The surface this binder is meant to cover, on an HTH hxlR-type domain-containing protein, is built mostly from helices, with neighbouring loops and a little strand. It mixes aromatic and aliphatic side chains with polar and charged ones.

The target sequence: MAVGEMGATTTGSDPEVACPISPVVDIVFSRWTTPILWSLHTYGRQRFVELERRITKITPKVLTQRLRQLERDGLVVRTYHPEVPPRVEYEISELGRSLGPLFAHLAEWASGHLDEVERAREGYDAQSA

The starting design, a 63-residue minibinder of three helices: QDDDFYINLLFAMMFYVDEAGGGNRAAYRAEAERLYNFVIARVKDEEEKRELKEAYEAFLRRQ

All structures and outcomes here come from prediction rather than measurement, and real binding may differ. The starting design, which served as the current lead until displaced, could not be placed reliably on the target.

The first round tried F15L+F38H, replacing phenylalanines in the binder's first and second helices, neither with a known partner. Of the current lead and the variant, neither was predicted to bind better. The variant also lacked a dependable placement, so the swaps went no further.

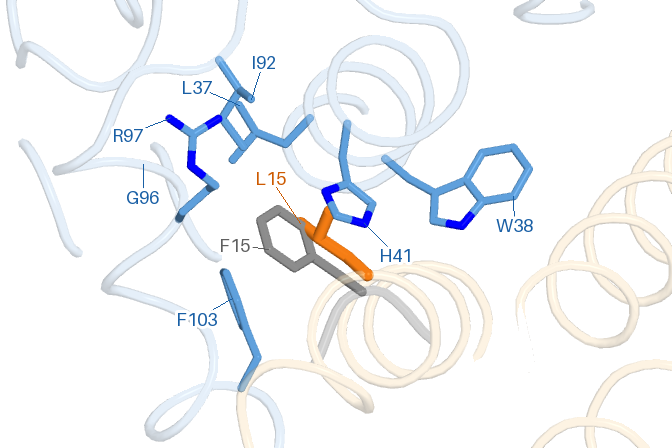
F15L near target Leu37, Trp38, His41 and Phe103, with the old side chain gray, the new one orange and target residues blue. In every panel, a dashed line is a polar contact in that particular model; some don't hold up in repeat predictions, and the text doesn't count them.

Next came F38M+A55S, in the second and third helices, again with no contacts to go on. Following these swaps, the target was expected to be bound about as well as before. The binder's position stayed unresolved.

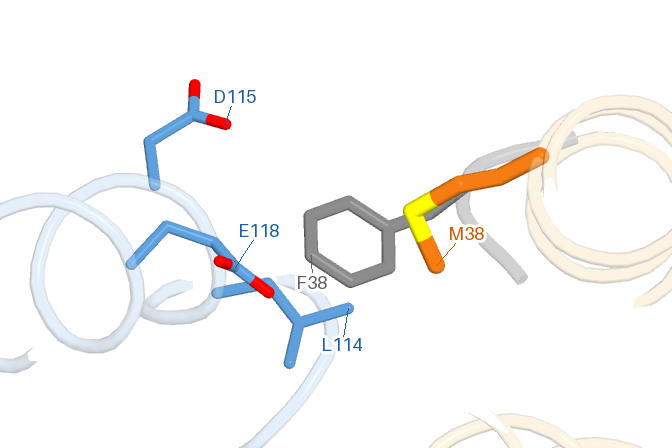
F38M near target Leu114, Asp115 and Glu118.

D18E+R42S lengthened an acid in the first helix and removed a positive charge from the second, both without assignable partners. Built from the starting design, the variant was modelled as neither stronger nor weaker. It too failed to settle on the target.

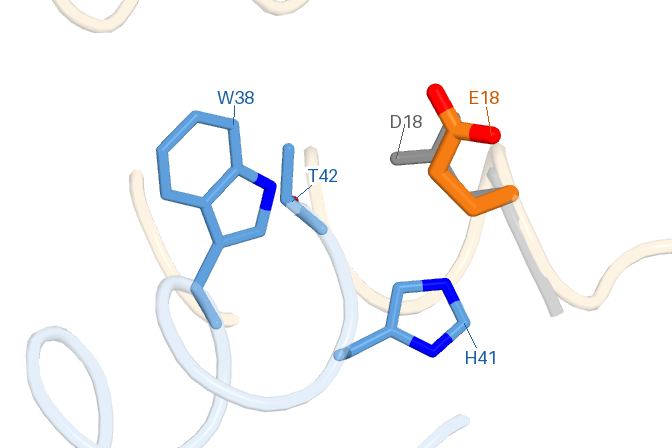
D18E near target Trp38, His41 and Thr42.

N8A+E51W replaced polar residues in the first and third helices, whose contacts were likewise unknown. For this binder, the pair helped predicted binding greatly, and the variant became the current lead. A defined complex emerged. Ala8 made a backbone hydrogen bond to target Thr34, while Trp51 lay against target Pro35, Ile55 and Thr56 and hydrogen-bonded to the backbone of Arg54. A small residue permitting close approach and a large ring supplying an anchor are both plausible contributors, and their shares cannot be separated.

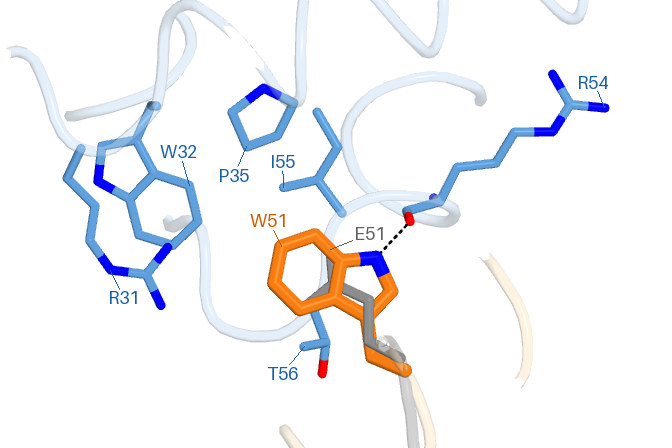
E51W among target Pro35, Arg54, Ile55 and Thr56.

A12V+R34S altered an alanine nestled against target Thr34 and Phe103, and a second-helix arginine that grazed target Ser111. The computed verdict was weakened binding. Val12 kept the same partners and Ser34 had none that lasted, while binder Asp2, Phe15 and Tyr16 lost contacts. The branched valine may have nudged the helix away, though the serine could share the blame.

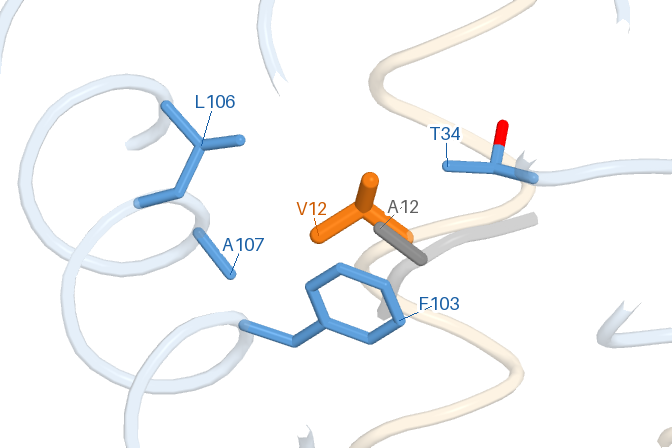
A12V beside target Thr34 and Phe103.

In D18N+A55L, the aspartate had rested on target His41 and the alanine on target Trp38. Predicted binding deteriorated. Asn18 hydrogen-bonded to target Thr42 and Leu55 stayed on Trp38, but binder Trp51 lost target Pro35 and binder Asp2 lost its salt bridge to target Arg121. Perhaps the leucine propped the third helix off the surface.

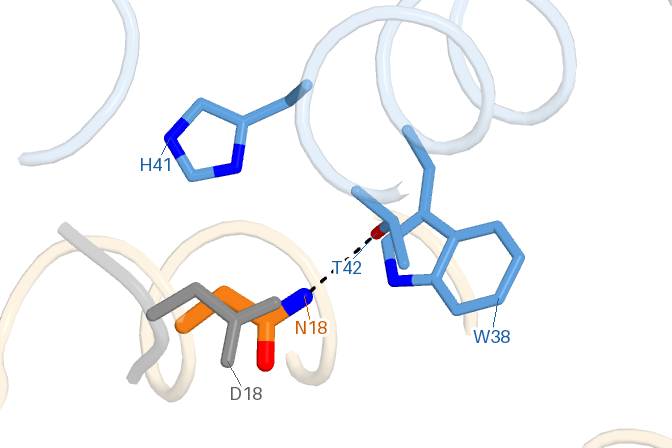
D18N near target Trp38, His41 and Thr42.

Y28L+W51Y shrank a second-helix tyrosine lying against target Glu108, along with the tryptophan on the target's Pro35 patch. Of the two designs, the current lead was the better predicted binder. Leu28 only brushed Glu108. Tyr51 touched target Arg54, Ile55 and Thr56 but gave up Pro35 and the backbone hydrogen bond, suggesting that the indole's breadth and NH suit this spot.

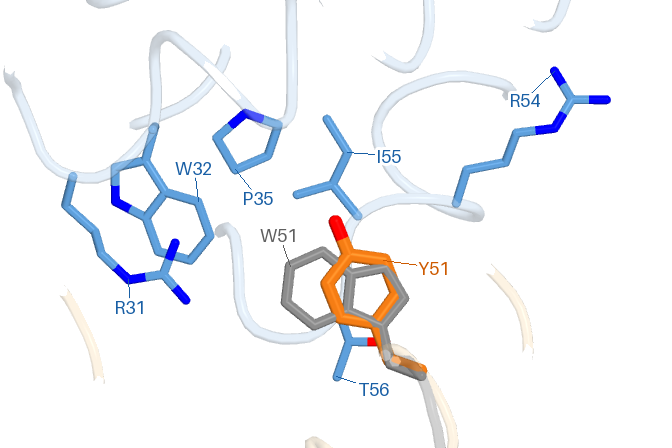
W51Y near target Pro35, Arg54, Ile55 and Thr56.

A8H+E19I changed the alanine bonded to target Thr34 and a first-helix glutamate that hydrogen-bonded to target His41 and formed a salt bridge with Arg97. After these swaps, the target was expected to be held less well. His8 added contact with Thr34, Ile19 moved to target Gly100, and binder Asp2 again parted from target Arg121. Either bulk at position 8 or the altered fit at 19 could be responsible.

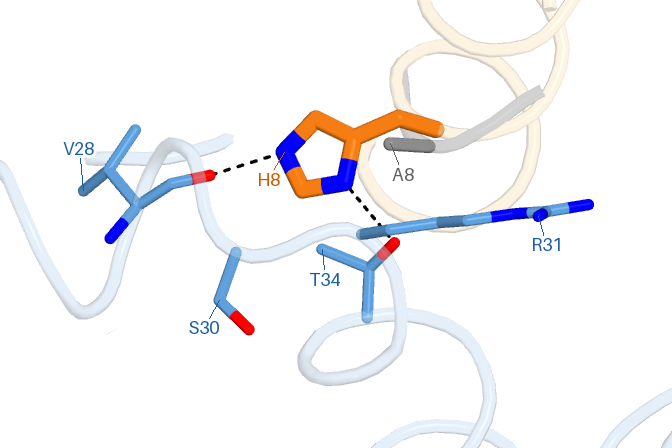
A8H near target Val28, Arg31 and Thr34.

A12W+D18Y put large aromatics where the binder had met target Thr34 and Phe103, and His41, respectively. The variant was modelled as the weaker binder. Tyr18 remained on His41, and Trp12 spread across target Val28, Thr34, Leu37, Leu99, Gly100 and Phe103, even hydrogen-bonding to Thr34. Yet binder Ala8 lost its backbone hydrogen bond, so the extra contact may have come at the cost of the helix's seating.

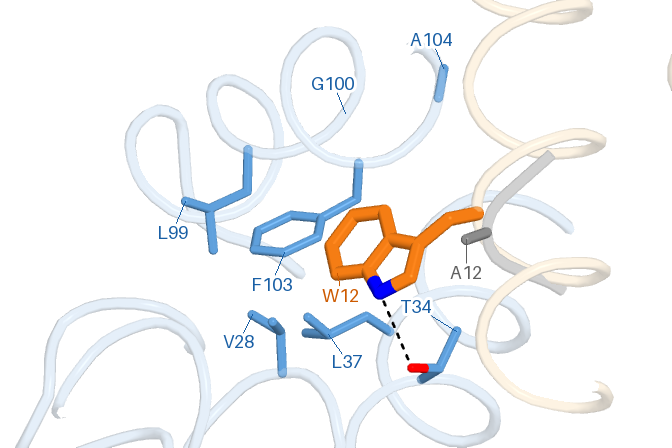
A12W among target Val28, Thr34, Leu37, Leu99, Gly100 and Phe103.

A8L+F11W enlarged both the alanine at target Thr34 and a first-helix phenylalanine touching target Thr34, Pro35 and Trp38. The pair hindered predicted binding. Trp11 found no new partners, and Leu8 reached target Val28 and Phe29 but forfeited the backbone hydrogen bond. Like the histidine variant, this hinted that position 8 has little room.

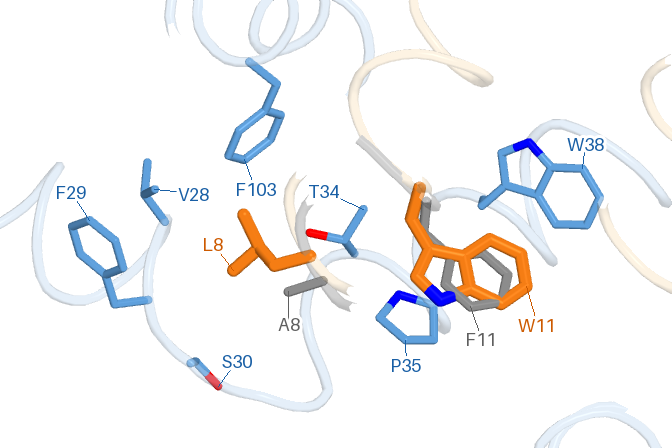
F11W and A8L near target Val28, Phe29, Thr34, Pro35 and Trp38.

M14K changed only a first-helix methionine lying against target Trp38. Here the prediction was greatly weakened binding. The defined complex dissolved, probably because a charged amine is costly where a nonpolar side chain had covered the indole.

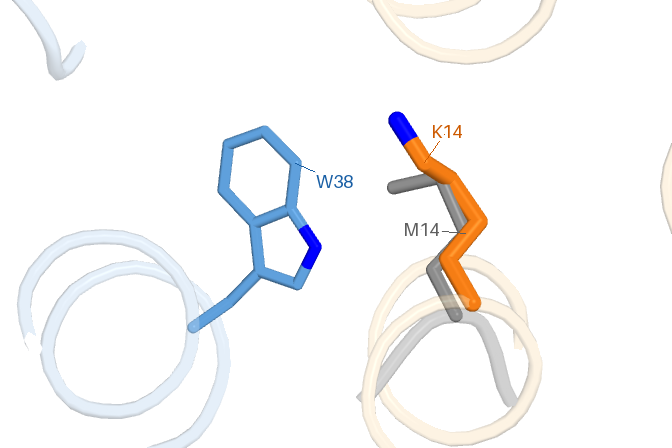
M14K beside target Trp38.

M13D replaced the neighbouring methionine, which touched target Ala107. Computed binding deteriorated sharply, and the binder could no longer be placed. A carboxylate is likely a poor match for that nonpolar contact, especially with target Glu108 nearby, and aspartate also forms helices poorly.

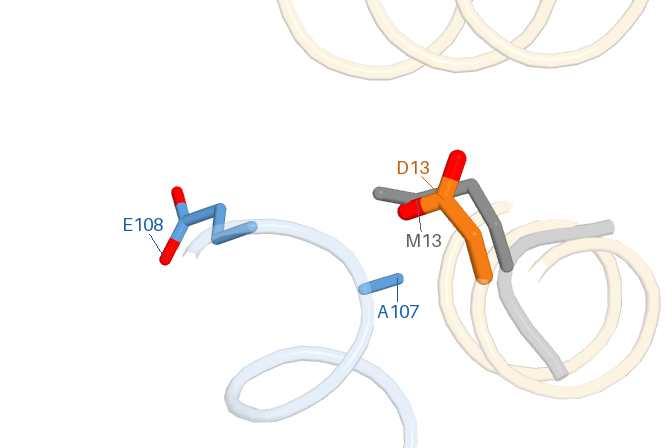
M13D near target Ala107 and Glu108.

I7Q+F11R swapped a first-helix isoleucine with no lasting target contact and the phenylalanine on target Thr34, Pro35 and Trp38. The current lead was by far the better predicted binder. The variant had no reliable placement. Burying arginine in that largely nonpolar patch is the likelier cause, though it was not tested alone.

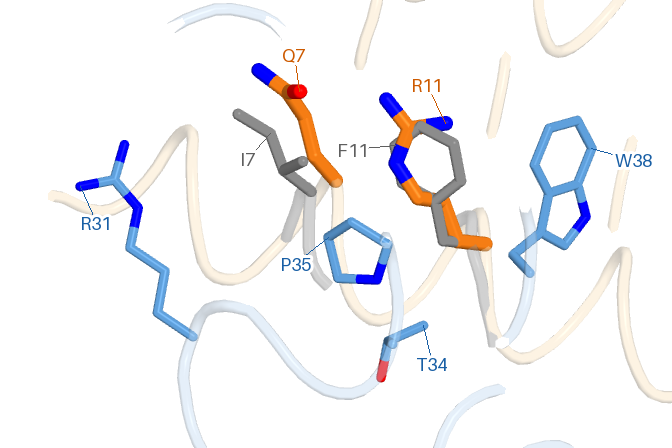
F11R and I7Q near target Arg31, Thr34, Pro35 and Trp38.

F59M changed a third-helix residue that just skimmed target Trp38. Afterwards, the target was expected to be bound about equally well. Met59 made the same glancing contact, as befits a peripheral position. Small gains at binder Phe15 and Asp18 brought no clear benefit, and the swap was not kept.

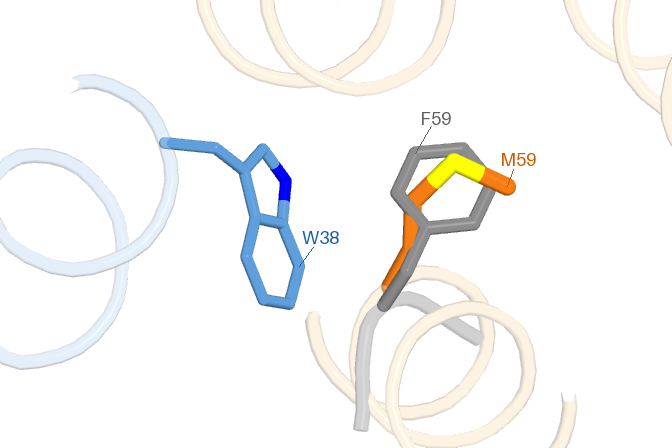
F59M beside target Trp38.

F38Y+A58V modified the binder phenylalanine resting on target Leu114 and a third-helix alanine at the fringe of target Trp38 and Tyr43. The variant was modelled as the stronger binder and became the current lead. Tyr38 kept Leu114 and added a hydrogen bond to target Glu118, while Val58 settled onto target Trp38. Binder Phe15 and Asp18 gained the same contacts as in the previous round, so the modest extensions at 38 and 58 probably mattered more, singly or together.

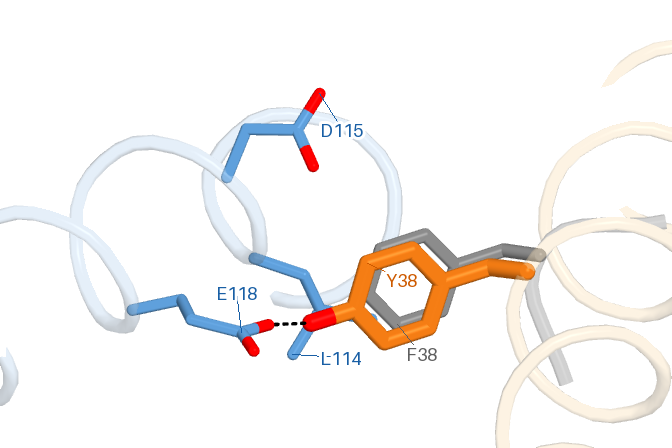
F38Y near target Leu114, Asp115 and Glu118.

I7Y+D18M replaced the isoleucine, now grazing target Arg31, and the aspartate, now hydrogen-bonded to target Trp38 and touching His41. These swaps hindered predicted binding. Tyr7 made only faint contact with target Arg31 and Thr34, and Met18 lay on target Trp38 and Thr42 without the hydrogen bond. Nonpolar bulk may have been a poor trade for that polar fit.

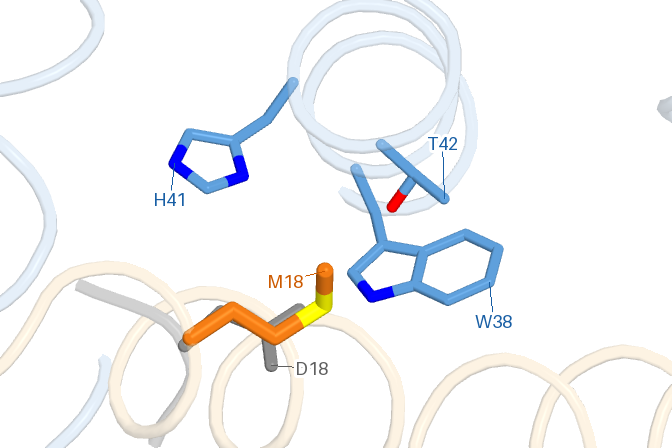
D18M near target Trp38, His41 and Thr42.

Y16A removed a first-helix ring that lay across target Gly100, Pro101 and Ala104. The computed result was greatly improved binding, making this the current lead. Ala16 sat against target Phe103 and Ala104, and binder Tyr28 also reached Ala104. Despite its contacts, the old tyrosine had probably acted as a spacer, and removing it let the helices close up.

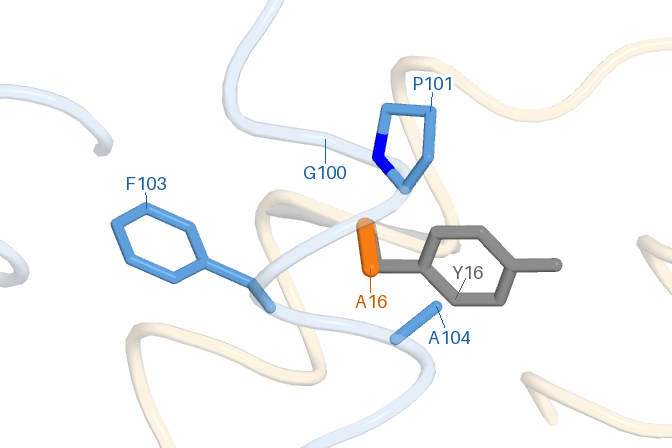
Y16A near target Gly100, Pro101, Phe103 and Ala104.

M13A+E19V trimmed the methionine on target Ala107 and the glutamate engaging target His41 and Arg97. Predicted binding improved, and both swaps were kept. Ala13 only brushed Ala107, and Val19 stayed on His41 without the salt bridge. Binder Ala20 gained target Gly100 and Pro101, and binder Leu35 gained Ala107, although Asp18 lost its hydrogen bond to target Trp38. Closer packing again seems the likely reason. The earlier setback with Asp13 thus probably reflected aspartate's chemistry rather than the loss of methionine.

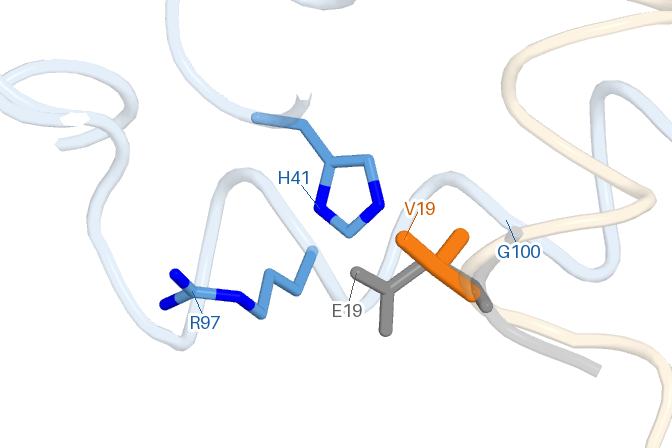
E19V near target His41, Arg97 and Gly100.

The best design overall carried N8A+M13A+Y16A+E19V+F38Y+E51W+A58V. It formed a confidently modelled interface and was predicted to bind far better than the start.

Its sequence: QDDDFYIALLFAAMFAVDVAGGGNRAAYRAEAERLYNYVIARVKDEEEKRWLKEAYEVFLRRQ

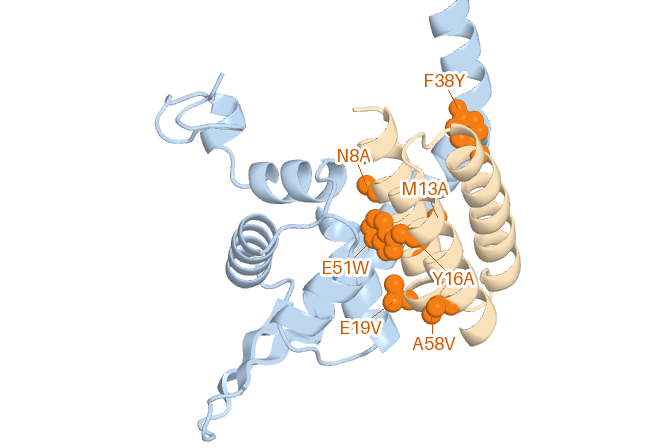
The final complex, with the target pale blue, the binder pale orange and side chains differing from the start as orange spheres.

The predictions favor a first helix lying close against the target, with small residues at binder positions 8, 12, 13 and 16, most clearly 16. Between them, binder Phe11, Met14 and Phe15 supply nonpolar cover around target Trp38, with Phe15 reaching Leu37, His41 and Phe103, and Val19 adjoining His41. On the third helix they favor tryptophan at 51, against target Pro35 and Ile55, and compact nonpolar residues at 55 and 58, against Trp38.

Polar groups fit at the margins: binder Tyr6, Tyr38 and Arg42 meet target Glu118, and binder acids pair with target Arg31, Lys57 and Arg121. The models argue against charge at binder positions 13 and 14, and probably 11, and against bulk where the helices approach closely, even when it adds contacts. Many of these preferences rest on paired swaps, so they are less certain than those at 14 and 16.